# Substitutions in a minibinder against a winged helix DNA-binding protein

A lysine stood out on the target's helical surface, offering the binder both its backbone for hydrogen bonding and its charged tip for a salt bridge. The target was a winged helix DNA-binding protein from Oscillospiraceae, and its partner a 68-residue minibinder. All structures and binding outcomes here were predicted by computation, and none was measured in an assay.

Target sequence: MTEEQIELKSEEYVSVRYMQYSLYEKYAKKFGLGYKSLFVLRMLYTLPEGCTQNDICRSSVITKQTVSAIMKSYLSKGYISMEEITSDRRNKLVKLTEEGRKYADQIIPTIIDAEHQSMAMLGEEKINEMIGLCTRYAENLKTLIK

Starting binder: SKEALAKALDQVFEYFIEQDGRIESEEDKAILEAVLALSESVPATEQDKAQLRAFADFAREILENYNQ

A model of the two together, with the target as the first chain:
């Protein structure tokens, strides 16, 4: 492929990714949320035993400052609880409260169901191919963007 | 109304979350300063105080980073 052809394909790929993110963003706005707040809520929803703030930062591109702000907001609304881990007071365990789970039940199942149905429409072979290609591309970027 | 104020504060909060706490205009700065002023003047329940304090803390951090 020429450099010009590669550039065109790169732009097409970015456009597809943006379309996907904008669908999540549009959905989140119905509930007064942005994409990052929705992502954190979804993650907590799927982890009933909880996770740490560091886990959230590692699994996303959301900065530590922004994750902390989202956590403070959810804490102030009574949607999460935070517990100090005995050996690491700065790495608190975060879980949805009963009230937080009731709130998330109105929002997150629709997203999960849509994701599952969209994957099912592709079929196992296409899903595995898509994940493999996206993973390889991300790993290439990781070694090239230092 | 109290509910309308809380909703507006949530919208401002989410706006700055999506910008990773960046100030990109004089309007952005003015909004954060207005929130800090409100955080000291609005009487509220303990729940409302917690919500307003959380956002005021965030707004203060944003303004401090901007001034560096």
């Amino acid at each position: 492929m020429t450099e010009e052809q590669i550039e065109l394909k790169s732009e097409e790929y970015v456009s597809v990714r943006y379309m996907q993110y904008s669908l999540y963003e549009k959905y989140a706005k119905k509930f007064g949320l942005g994409y990052k707040s929705l992502f954190v809520l979804r993650m907590l929803y799927t982890l009933p035993e909880g996770c740490t703030q560091n886990d959230i930062c590692r699994s996303s591109v959301i900065t530590k400052q922004t994750v902390s702000a989202i956590m403070k907001s959810y804490l102030s609304k009574g949607y999460i609880s935070m517990e100090e881990i005995t050996s690491d007071r700065r790495n608190k365990l975060v879980k949805l409260t009963e009230e937080g789970r009731k709130y998330a039940d109105q929002i997150i199942p629709t997203i999960i169901d849509a994701e599952h149905q969209s994957m099912a429409m592709l079929g196992e072979e296409k899903i595995n191919e898509m994940i493999g290609l996206c993973t390889r591309y991300a790993e290439n970027l990781k070694t090239l963007i230092k | 109304s109290k509910e309308a104020l809380a909703k507006a504060l949530d919208q401002v909060f989410e706006y700055f979350i999506e910008q990773d706490g960046r100030i990109e205009s004089e309007e952005d700065k003015a909004i954060l300063e207005a929130v800090l002023a409100l955080s000291e003047s609005v009487p509220a329940t303990e729940q409302d105080k917690a919500q307003l304090r959380a956002f005021a803390d965030f707004a203060r951090e944003i303004l401090e980073n901007y001034n560096q």

That lysine was K36. On the binder's first helix, E14 and E18 met the target stretch from L33 to S37, while F13 and I17 lay against the helix carrying target A69. Binder D20 paired with K36, and the third helix ran along target Q65 to K77. Each step began from the current lead, the best design up to that point.

## Step 1: Q51Y

Binder Q51, on the third helix, rested against target S76 and K77. In silico, Q51Y raised affinity for the target, and the variant became the current lead.

Tyrosine kept the same neighbors, and its ring probably offered more surface to the hydrocarbon stem of K77. The gain came even though binder I17, E61 and N65 lost interactions with target K36, K72 and Q65, respectively.

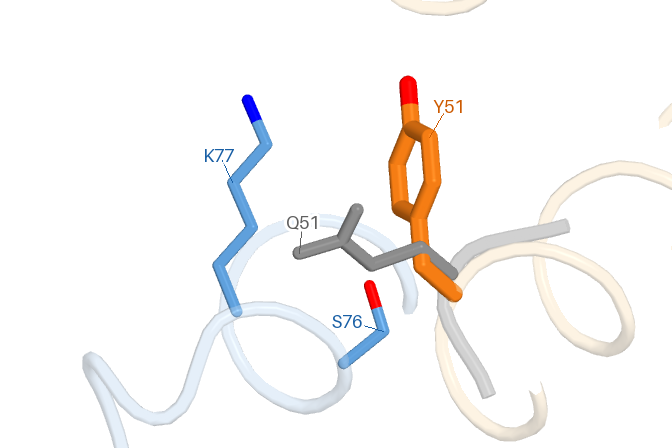
Q51Y beside target S76 and K77, with the old side chain in gray, the new one in orange and target residues in blue. In every panel, a dashed line is a polar contact in that particular model; some don't hold up in repeat predictions, and the text doesn't count them.

## Step 2: S1G and Q47K

Binder S1 had no lasting contact with the target, while Q47, on the third helix, hydrogen-bonded to the backbone of target S76. In this variant, predicted binding was about as strong as in the current lead, so neither substitution was kept.

G1 remained free, and K47 formed a salt bridge with target E99. Trading one polar interaction for another may have brought little net change.

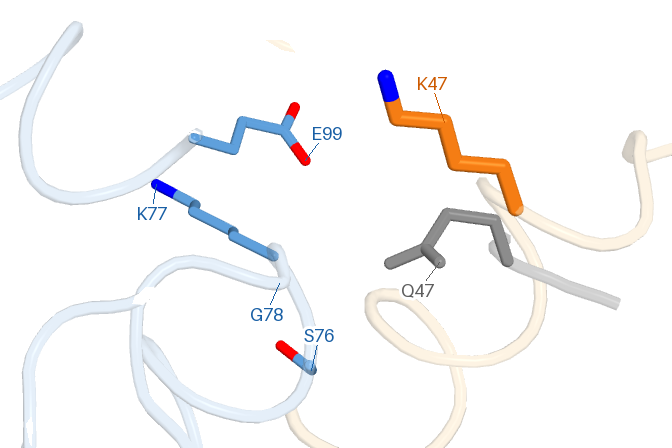
Q47K with target S76, K77, G78 and E99.

## Step 3: N65E

Binder N65, late in the third helix, no longer touched the target consistently. The predicted effect of N65E on binding was unfavorable, and it was set aside.

The glutamate only grazed target Q65, and the contacts did not explain the decline.

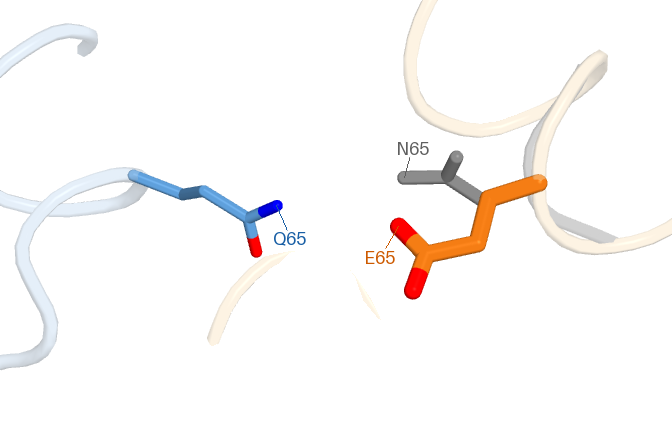
Binder substitution N65E near target Q65.

## Step 4: E14F and E18D

Binder E14 lay against target L33 and hydrogen-bonded to S37 and the G34 backbone. Binder E18, a helical turn along, covered target G34 to K36 and bonded to the backbone of Y35 and K36. Upon E14F and E18D, the complex was predicted to form far less readily, and the pair was dropped.

Neither new residue could be placed reliably. Phenylalanine cannot make glutamate's hydrogen bonds and aspartate has a shorter reach, so either could have been responsible.

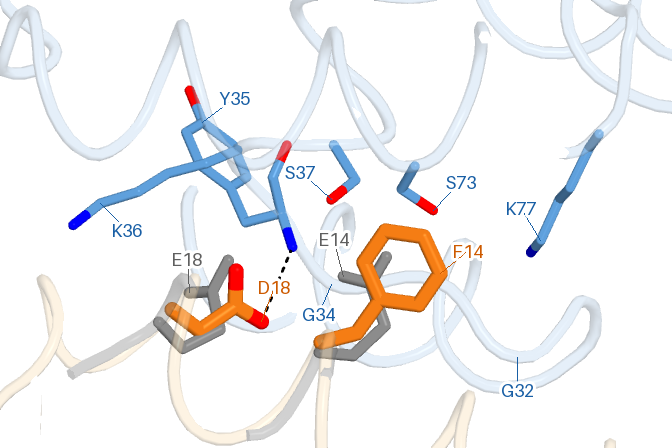
E14F and E18D with target G32, G34, Y35, K36, S37, S73 and K77.

## Step 5: V12S

Binder V12, on the first helix, made no sustained target contact. V12S raised the computed affinity and joined Q51Y in the current lead.

Serine did not engage the target either, but binder F13 gained contact with target A69, F58 with target Q65, and D57 formed a salt bridge with target K72. The benefit was presumably indirect, perhaps a small adjustment in how the binder's helices sat together.

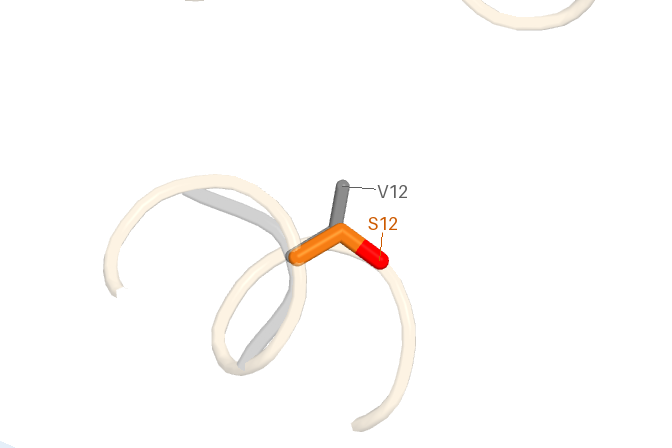
V12S, with no target residue near enough to be drawn.

## Step 6: A54T and E61Q

On the third helix, binder A54 sat against target K72, and E61 against target Q65. In the double variant, modelled binding was weaker than in the current lead, which stayed unchanged.

T54 still met K72, while Q61 only brushed Q65. Binder I17 gained contacts, but A50 left target S76 and the bridge from D57 to K72 broke. A branched threonine may have crowded the helix, or losing a negative charge near K72 may have mattered.

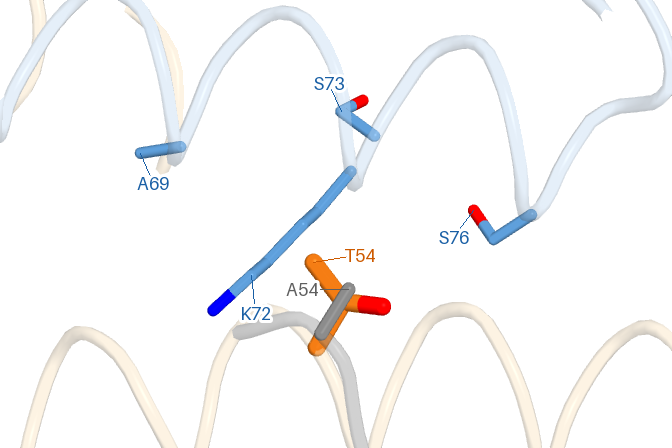
A54T among target A69, K72, S73 and S76.

## Step 7: E18F and E61F

Binder E18 bonded to the backbone of target Y35 and K36, despite the nearby like charge of target E25. Binder E61 leaned on target Q65. The predicted effect of E18F with E61F was strongly unfavorable, and both were discarded.

The model gave neither ring a dependable position. Losing the backbone-binding carboxylate at 18 plausibly outweighed any relief from repulsion, although E61F could also have contributed.

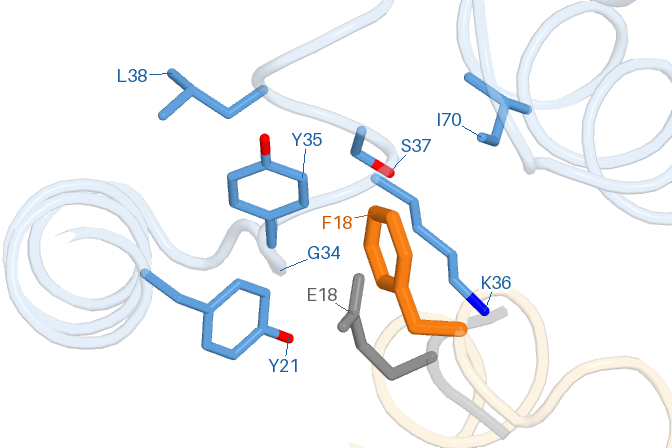
E18F, laid onto the earlier design's pose, with target Y21, G34 to L38, and I70.

## Step 8: F13M and E61V

Binder F13 lay over target A69 and S73, and E61 touched target Q65. Upon F13M and E61V, the modelled complex formed less readily, and the current lead was retained.

Both new residues kept those partners. Binder D20 lost its salt bridge to target K36 while gaining a hydrogen bond to T63. Binder I17 gained target T66, and F58 lost target Q65. Flexible methionine may have seated the helix differently from a rigid ring, but its effect could not be separated from valine's.

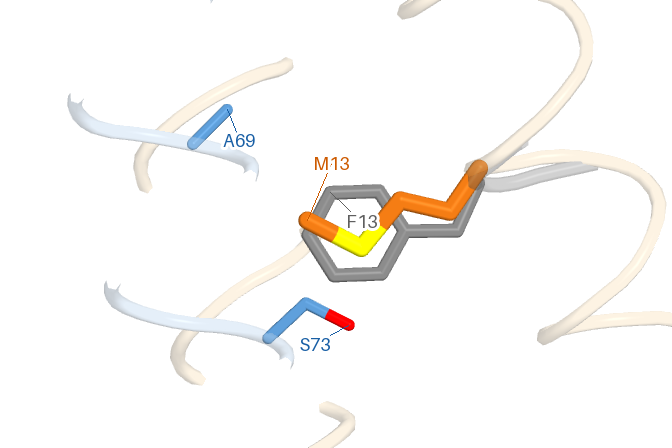
F13M with target A69 and S73.

## Step 9: F13V

The ring of binder F13, over target A69 and S73, was next replaced on its own. In silico, F13V lowered affinity sharply, and it was not kept.

Valine's placement was uncertain. Alanine and serine project little from the target helix, so a long, broad side chain was probably needed to reach and cover them.

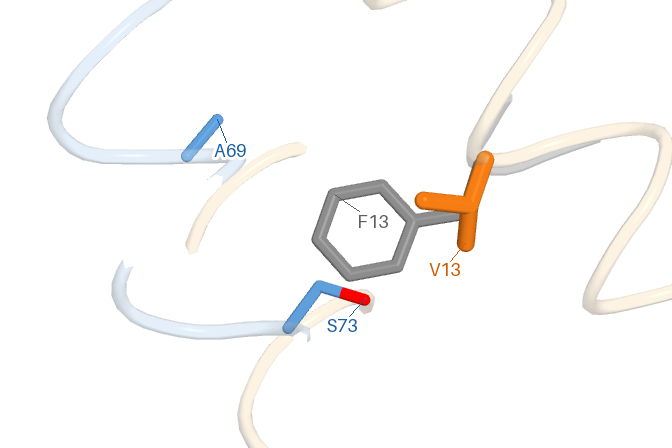
F13V with target A69 and S73.

## Step 10: D10N and N65E

Binder D10, on the first helix, formed a salt bridge with target K77, and binder N65 skimmed target Q65. In this variant, predicted binding was stronger than in the current lead, and both substitutions were carried forward.

N10 hydrogen-bonded to the backbone of target G32, while E65 stayed marginal. A neutral amide costs less to desolvate than a carboxylate and may have suited this loop. N65E alone had been unfavorable in an earlier background, which pointed toward D10N, but no variant isolated it.

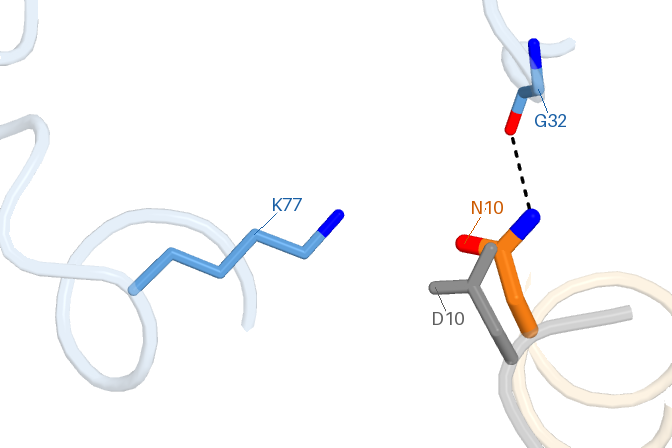
D10N with target G32 and K77.

## Step 11: D20Y

Binder D20, in the loop after the first helix, paired with target K36 and hydrogen-bonded to T66. The computed effect of D20Y on binding was strongly unfavorable, and aspartate stayed.

Tyrosine merely rested against K36. Its bulk apparently could not replace the charge pairing and hydrogen bond of a compact carboxylate.

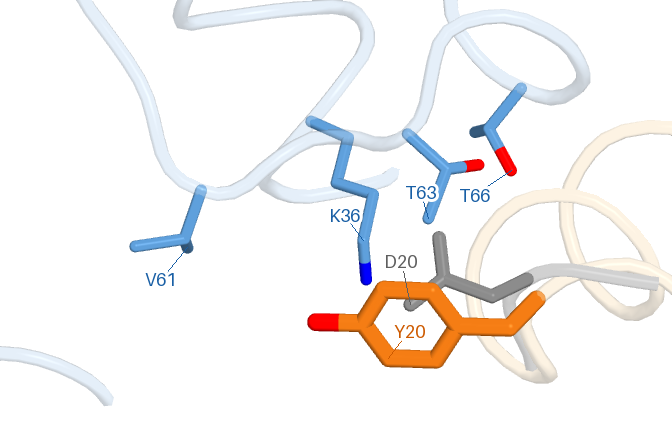
D20Y with target K36, V61, T63 and T66.

## Step 12: E14D

Binder E14 still lay along target L33, bonded to S37 and the G34 backbone. Upon E14D, the complex was predicted to form much less readily, and the substitution was rejected.

Aspartate made only glancing contact with target G32, L33, G34 and S37. Binder E18 also lost a hydrogen bond to target Y21 and its proximity to E25. With charge unchanged, the likely cause was reach, since the side chain was a methylene shorter.

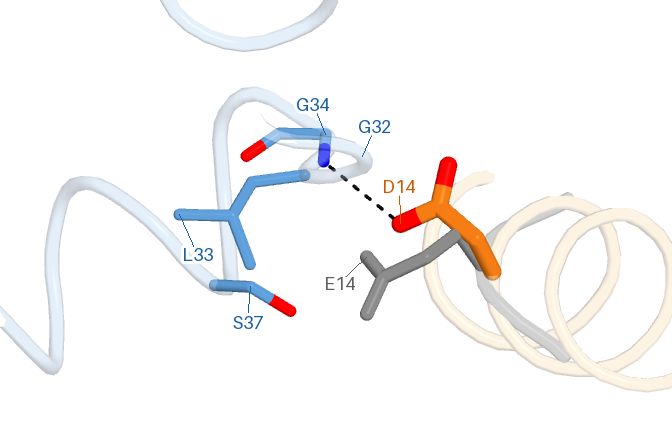
E14D with target G32, L33, G34 and S37.

## Step 13: I17N

Binder I17, on the first helix, nestled against target T66 and I70. I17N greatly lowered the computed affinity, and isoleucine was retained.

No reliable arrangement emerged for asparagine. A polar amide was probably a poor match for the methyl groups of this patch.

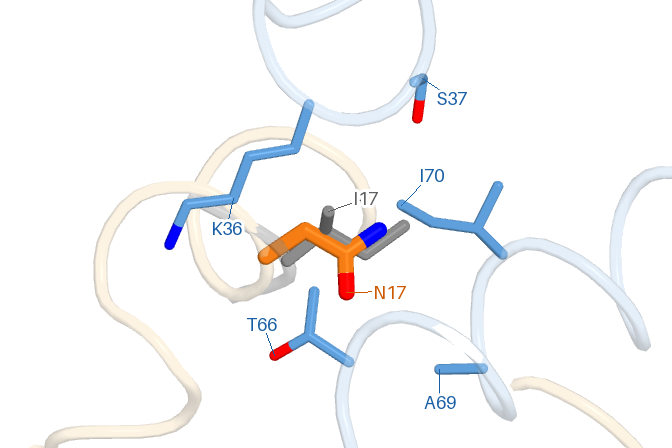
I17N with target K36, S37, T66, A69 and I70.

## Step 14: E61K

Binder E61 lightly touched target Q65 and K72. In the E61K variant, predicted binding was weaker than in the current lead, so glutamate stayed.

The lysine placed a positive charge near target K72, and binder D57 lost its salt bridge to that residue. Repulsion was the likely cause, suggesting that charge mattered even where direct contact was slight.

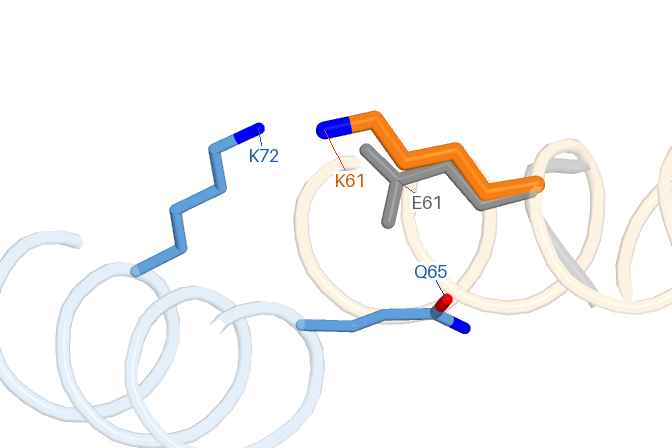
E61K with target Q65 and K72.

## Step 15: Y51D

Binder Y51 lay against target K77. The predicted effect of Y51D on binding was unfavorable, and it was not adopted.

Aspartate hydrogen-bonded to target S73 and S76 and still touched K77. Binder D20 gained contact with target T63, while A50 lost target S76. The new bonds apparently did not repay the loss of the ring and the cost of desolvating a charge.

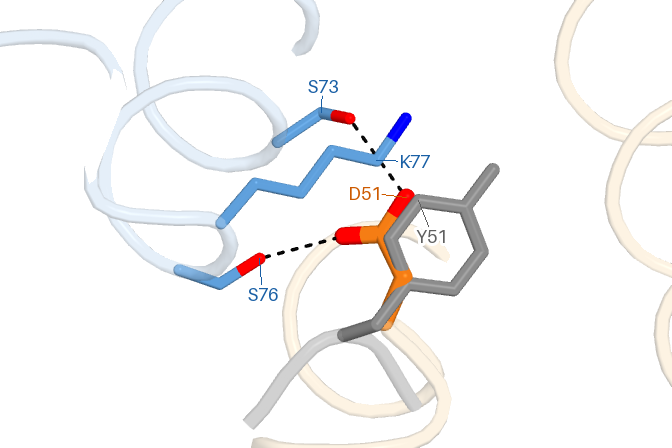
Y51D with target S73, S76 and K77.

## Step 16: Y51I

The same binder tyrosine, resting on target K77, was changed to isoleucine. Upon Y51I, the modelled complex formed far less readily, and tyrosine stayed.

Isoleucine lost K77 and scarcely reached target S76, although binder N10 gained a hydrogen bond to K77 and I17 met target A69. Glutamine, tyrosine and aspartate had all touched K77, so a shape that allowed this contact seemed more important than hydrophobicity alone.

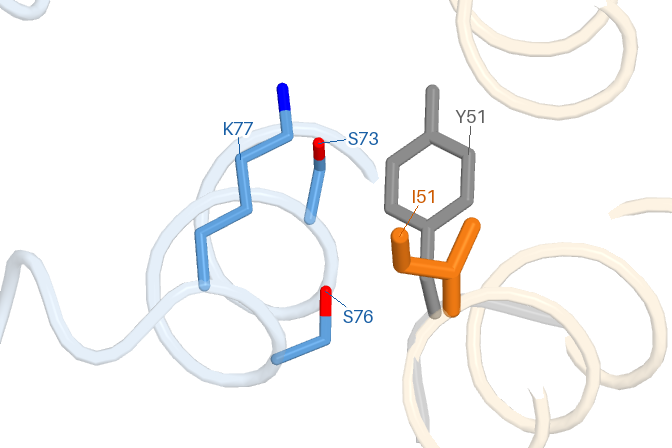
Y51I with target S73, S76 and K77.

## The design with D10N, V12S, Q51Y and N65E

The best design overall came from step 10. Its predicted binding was far better than that of the starting binder, and its interface was modelled with confidence.

Final binder: SKEALAKALNQSFEYFIEQDGRIESEEDKAILEAVLALSESVPATEQDKAYLRAFADFAREILEEYNQ

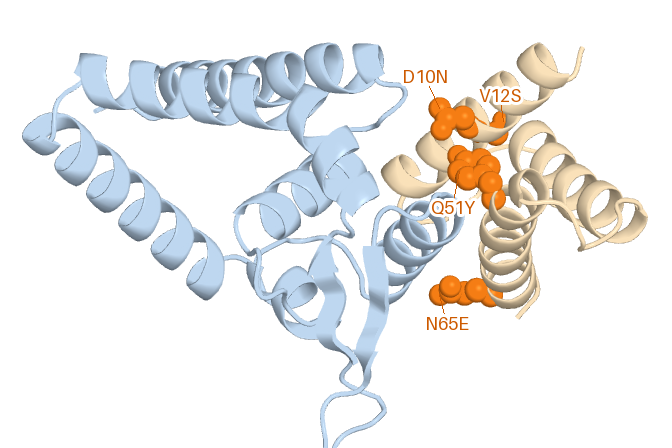
The final complex, with the target in pale blue, the binder in pale orange and side chains that differ from the start as orange spheres.

## What this target wants from a binder

The predictions favored a hydrophobic center on the binder's first helix, with a large ring at 13 over target A69 and S73 and an aliphatic side chain at 17 against T66 and I70. Beside it, they favored a full-length glutamate at binder 14 to reach target G34 and S37, and aspartate at 20 for target K36 and T66. Glutamate at binder 18 bonded to target Y21 and the backbone of Y35 and K36, though it was only ever changed alongside another residue.

On the third helix, they favored tyrosine at binder 51 against target K77. Binder A50 and A54 fitted closely against the target helix, F58 covered target Q65 and A69, and D57 and E61 supplied negative charge near target K72. Serine at binder 12 helped without a direct contact, while asparagine at 10 and glutamate at 65 were supported only as a pair.

The predictions argued against shortening binder 13 or 14, making 17 polar, exchanging the carboxylate at 20 for a ring, removing the ring at 51, or placing positive charge near target K72.